# Editing a minibinder against a DNA repair methyltransferase

The target is methylated-DNA--[protein]-cysteine S-methyltransferase from Ferrimicrobium sp.

Target sequence: MSISPTARFHRMTIESPLGPITLVGDEKHLHAIHLIEPTSLDALSTSPSRPLSQAVEQLGAYFAGTSMDFDLDLLAQGTSFQHQVWDALGTIPFGTTTNYGSIAAMIGRPRAVRAVGLAIGANPLPIVVPCHRVIGANGSLTGYASGLEHKRFLLDHEQRVLHDHRSPRERPAH

Starting binder: MPEFLEEQYREKVKALKGYLDDLSPRDIAEILREVEREFGVKLDVNPDDTEEIRSIVEKVLEDQRIGIFFFRRFMDVLAEQ

All structures and binding effects described here are computed predictions, not measurements.

## Binder helix 1 and the scaffold

Round 1 tries E3Q/Y19Q, and predicted affinity is far lower than for the starting design. Originally, binder E3 rests against target L41, while Y19 lies on target R114, G117 and L118 and hydrogen-bonds to the backbone of the latter two. The variant cannot be placed reliably on the target. Losing the aromatic ring is a plausible cause, though the two edits are not separated.

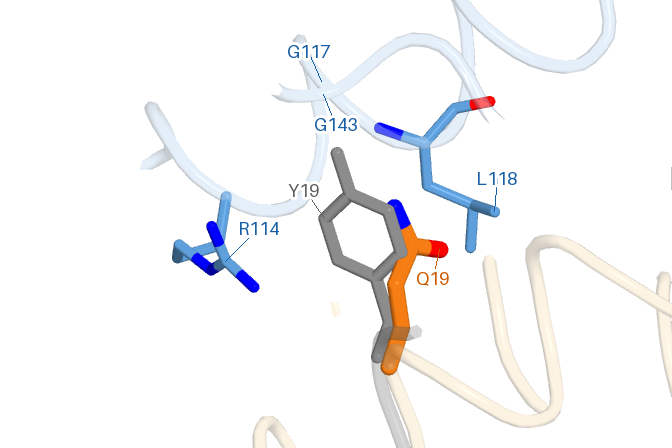
Y19Q overlaid on the earlier pose near target R114, G117 and L118, with the old side chain gray, the new one orange and target residues blue. Here and below, any dashes link polar atoms that lie close in one sampled model; a bond that most other predictions lack is treated as absent in the text.

Round 2 makes T50Y in helix 3, and predicted affinity is higher, so this becomes the running best. Neither side chain holds a contact with the target, which suggests an indirect effect. The binder shifts: M1, F4 and L5 gain packing on target Q77, T6 and F9 respectively, while A15 leaves target G121 and Y19 leaves target G117. The contacts do not explain why tyrosine causes this.

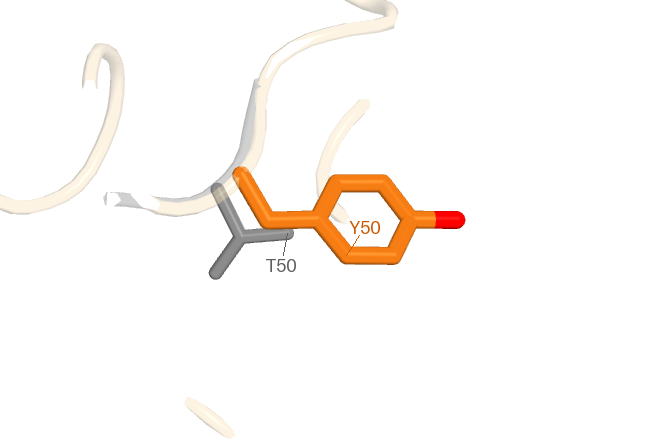
T50Y, with no target residue close enough to draw.

With F4Y/L5M, round 3 is expected to give a much weaker binder. F4 starts against target T6, F9, L41 and L44, and L5 against target F9, V24 and H31. In the shifted pose, Y4 takes over the leucine's patch and hydrogen-bonds to target H31, M5 moves to target Q77, and binder M1 and K12 lose packing. The new bond apparently cannot pay for the rearrangement.

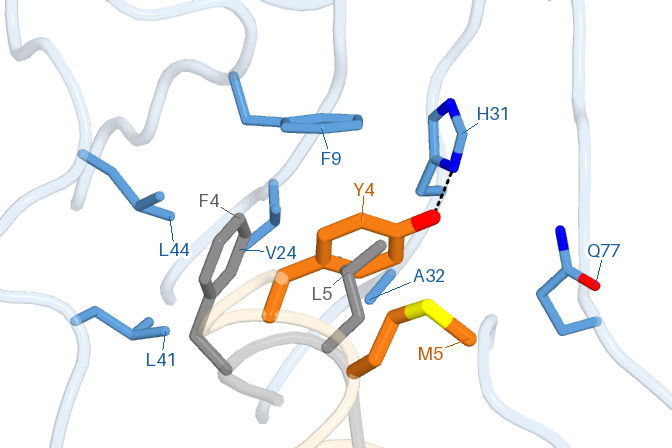
F4Y/L5M among target F9, V24, H31, L41, L44 and Q77.

## The target helix around L118 and the patch around F9

Round 4 combines E11R/M75V/L78A, and predicted affinity is far lower, with no dependable bound arrangement. Binder E11 has no lasting contact to lose. In helix 4, however, M75 reaches target F81, Q82, L118 and A119, and L78 covers target R114 and A115. Shortening both probably removes too much nonpolar packing, and valine also suits a helix poorly.

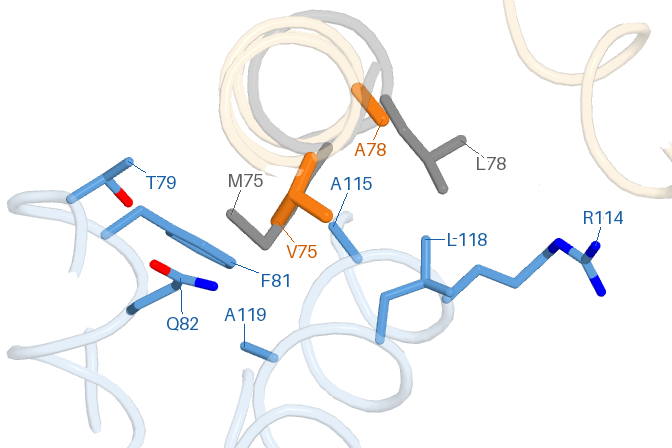
M75V/L78A facing target F81, Q82, R114, A115, L118 and A119.

K17L/Y19F, in round 5, gives a much lower predicted affinity. In the running best, K17 makes no steady contact and Y19 leans on target R114 and L118. The variant's placement is uncertain. Since phenylalanine keeps the ring, the old contacts offer little explanation, and neither edit can be blamed alone.

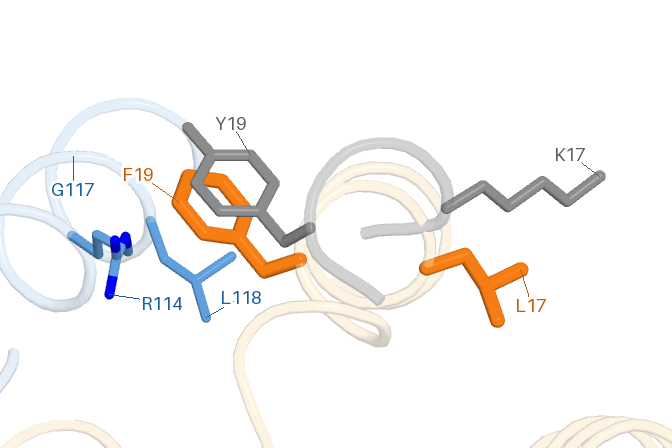
K17L/Y19F with target R114, G117 and L118.

Round 6 brings F4A/Q8F/F71M and is expected to yield a far weaker binder, again without a convincing pose. Three contact sites change together: F4 loses the ring that meets target F9, L41 and L44, Q8 grows bulkier beside target H34 and P124, and F71 becomes a flexible chain over target L118 and A122. Any of these could spoil the fit.

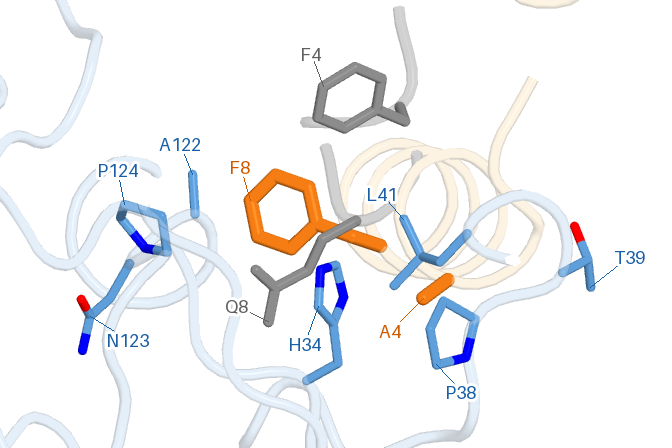
F4A/Q8F overlaid on the earlier pose, near target H34, P38, L41 and P124.

Round 7 pairs F4Y/K14R, and predicted affinity is much lower. Binder position 14 has no persistent partner before or after. Y4 finds ample packing and a hydrogen bond to target H34, but the binder moves, taking M1 off target Q77 and K12 off target G121 and A122. Round 3 shows the same losses, hinting that the added hydroxyl steers helix 1 into a less favorable position.

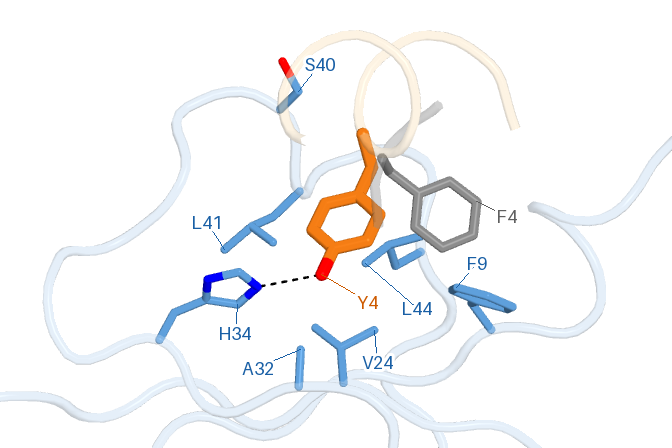
F4Y surrounded by target F9, V24, H34, L41 and L44.

In round 8, Y19F/R72N/R73A is expected to make a stronger binder, and all three edits join the running best. F19 keeps target R114 and L118 and adds G117 and Y144. N72 touches target T79 as the arginine did, and position 73 stays out of steady contact. As the pose adjusts, binder E11 hydrogen-bonds to target H34, A15 regains target G121, and F4 trades target T6 and L41 for H31. The credit cannot be divided, but position 19 evidently manages without a hydroxyl here, so round 5 does not rule out phenylalanine.

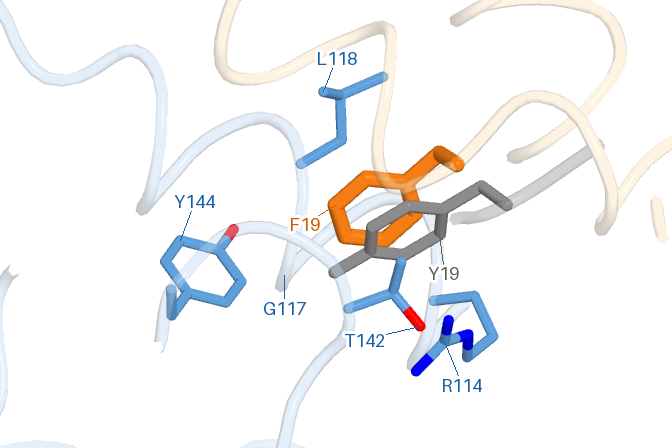
Y19F beside target R114, G117, L118 and Y144.

Round 9 introduces K12E/L16K/A79E, which leaves predicted affinity far lower and the pose unresolved. Binder K12 only grazes target Q77, Q82 and A122, and L16 grazes target L118, while A79 sits against target F81 with a backbone hydrogen bond to R109. The edits reverse one charge and put two more beside nonpolar side chains, where shedding water is likely to be costly.

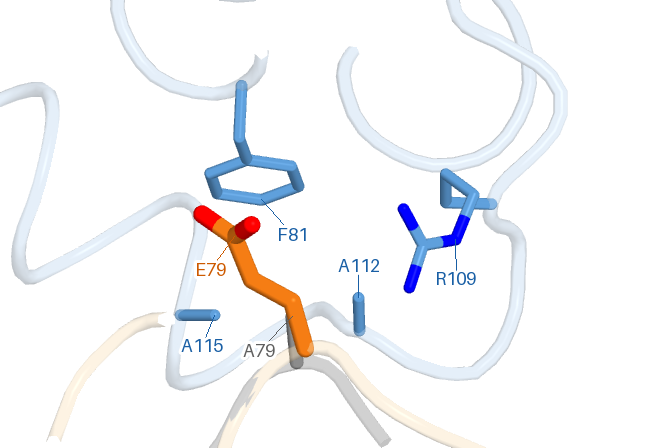
A79E overlaid on the earlier pose, near target F81, R109, A112 and A115.

F71I stands alone in round 10, and predicted affinity is far lower. The binder's phenylalanine lies against target L118, whereas the isoleucine variant finds no reliable placement. Being hydrophobic is therefore not enough: the shorter, branched side chain probably lacks the ring's reach and flat face.

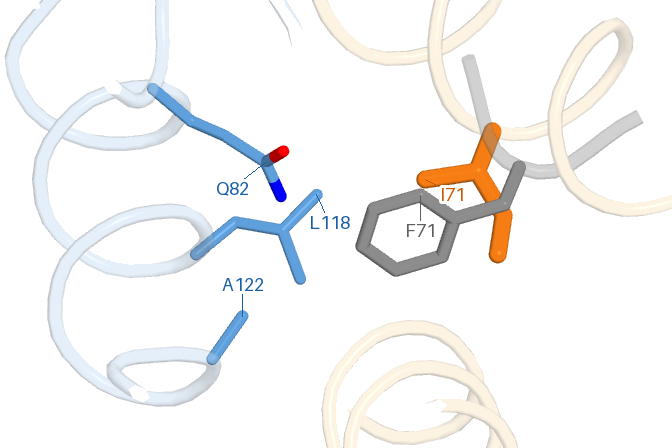
F71I next to target Q82, L118 and A122.

## Along binder helix 1 and across to helix 4

Round 11 tests E3G, and predicted affinity is about unchanged, so the edit is not kept. E3 only skims the target loop from S40 to A43, and glycine retains a faint contact with target L41. Binder M75 also picks up target A115. The glutamate seems to contribute little.

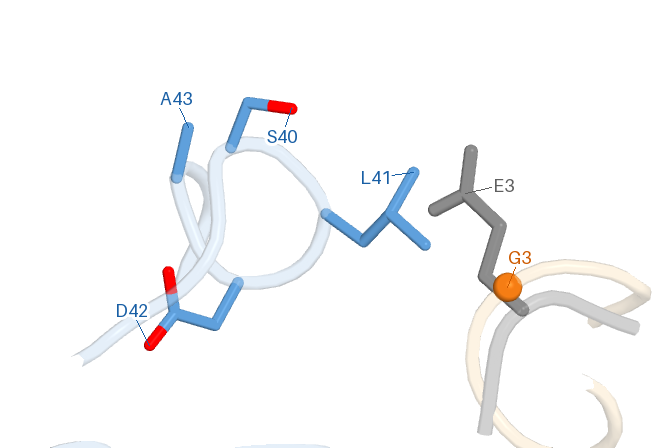
E3G beside target S40, L41, D42 and A43.

After K14I in round 12, predicted affinity is much the same, and the running best stands. The lysine just brushes target I36 and the isoleucine has no regular partner, consistent with a peripheral position.

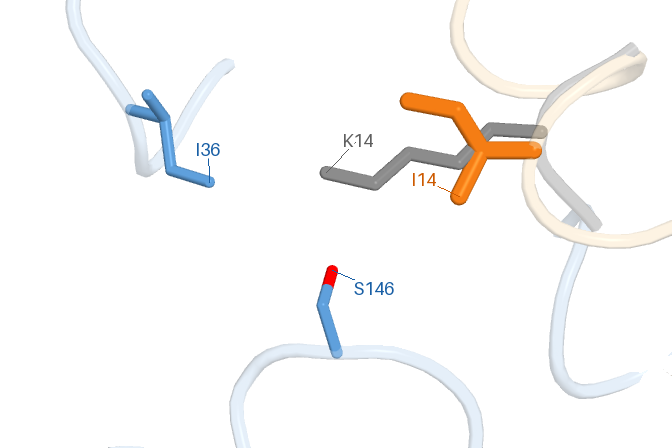
K14I with target I36 and S146.

Round 13 applies E11R/A15L, and predicted affinity is higher, so both edits carry forward. R11 gives up the glutamate's hydrogen bond to target H34. Where A15 meets only target G121, L15 spans L118, G121 and A122. Elsewhere, binder F71 gains target A122, N72 hydrogen-bonds to target Q82 and E3 to the backbone of target D42, though L78 slips off target L118. Glycine and alanine leave room on a helix surface, so leucine filling it is an attractive explanation, but A15L is not tested alone.

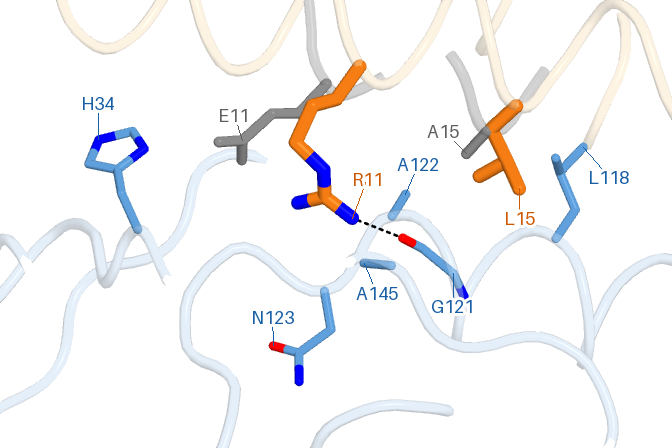
E11R/A15L with target H34, L118, G121 and A122.

The round 14 variant, L15D/L78G, is expected to be a far weaker binder and has no trustworthy pose. Aspartate puts a charge where L15 covers the nonpolar target patch of L118, G121 and A122. Glycine removes the side chain resting on target R114 and A115 and may loosen helix 4. Either change could account for the loss.

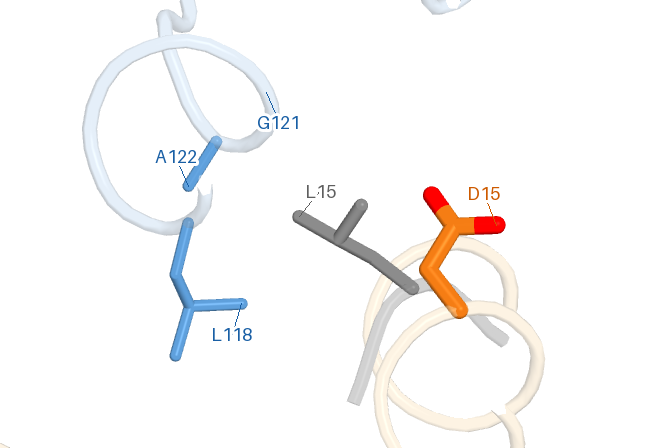
L15D overlaid on the earlier pose, facing target L118, G121 and A122.

For Q8F/F71V/L78D in round 15, predicted affinity is much lower and no clear binding mode emerges. Binder Q8 is only lightly engaged with target H31, A32 and P124. The likelier trouble lies in helix 4, where valine replaces the ring on target L118 and A122, echoing round 10, and aspartate replaces the leucine on target R114 and A115.

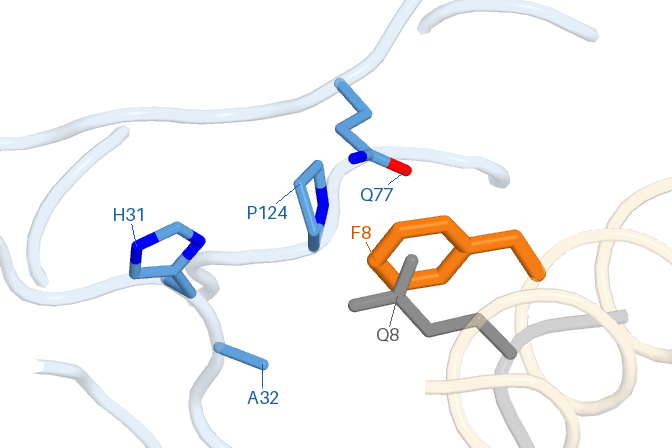
Q8F near target H31, A32, Q77 and P124.

Round 16 makes E3A/R10H, with predicted affinity roughly level, and neither edit is adopted. Alanine loses E3's hydrogen bonds to the backbone of target D42 and A43, and histidine loses R10's glancing contact with target T39. Binder A79's backbone bond to target R109 also goes. These bonds may add little because water can replace them.

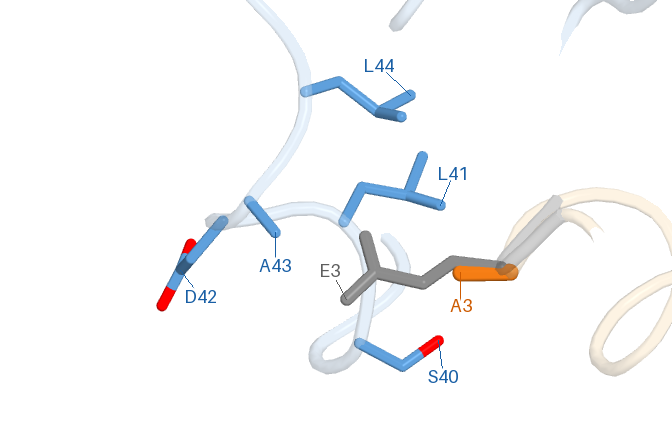
E3A alongside the target loop from S40 to L44.

Round 17 tries R11L/F19E/F71Q, which is expected to be a much weaker binder and cannot be positioned with confidence. Binder R11 has no stable contact, but F19 covers target R114, G117 and L118, and F71 covers target L118 and A122. Making both polar probably strips away much of the packing around that leucine, and any attraction between E19 and target R114 fails to compensate.

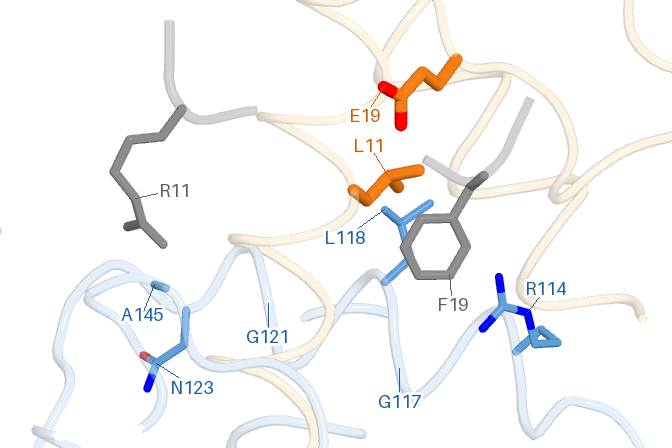
R11L/F19E overlaid on the earlier pose, with target R114, G117, L118 and G121.

## The whole interface

The overall best is the round 13 design, carrying E11R/A15L/Y19F/T50Y/R72N/R73A. Its predicted affinity is far higher than the starting design's, and its interface is modelled with confidence.

Final binder: MPEFLEEQYRRKVKLLKGFLDDLSPRDIAEILREVEREFGVKLDVNPDDYEEIRSIVEKVLEDQRIGIFFFNAFMDVLAEQ

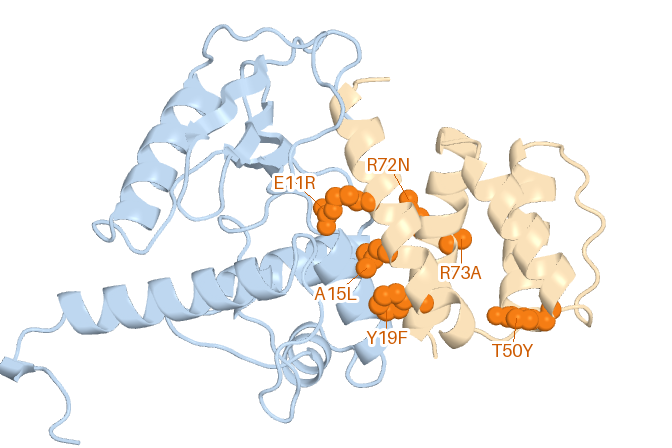
The final complex, with the target pale blue, the binder pale orange and side chains that differ from the start as orange spheres.

The predictions favor a hydrophobic cover around target L118, built from binder L15, F19, F71, F74 and M75, with L78 alongside on target R114 and A115. They prefer aromatic rings at binder positions 19 and 71, the evidence being cleanest at 71, and long nonpolar side chains at 15, 75 and 78. At the second patch, around target F9 and V24, designs keeping binder F4 fare better than those carrying tyrosine or alanine. Tyrosine at binder position 50 helps without a direct contact.

Polar contacts line the rim, including salt bridges from binder D22 to target R114 and from binder E80 to target R109, though neither is tested. Binder positions 3, 10 and 14 can change with little predicted effect. The predictions argue against shrinking the central side chains or putting charges among them, and against giving up a well-packed pose for an extra hydrogen bond.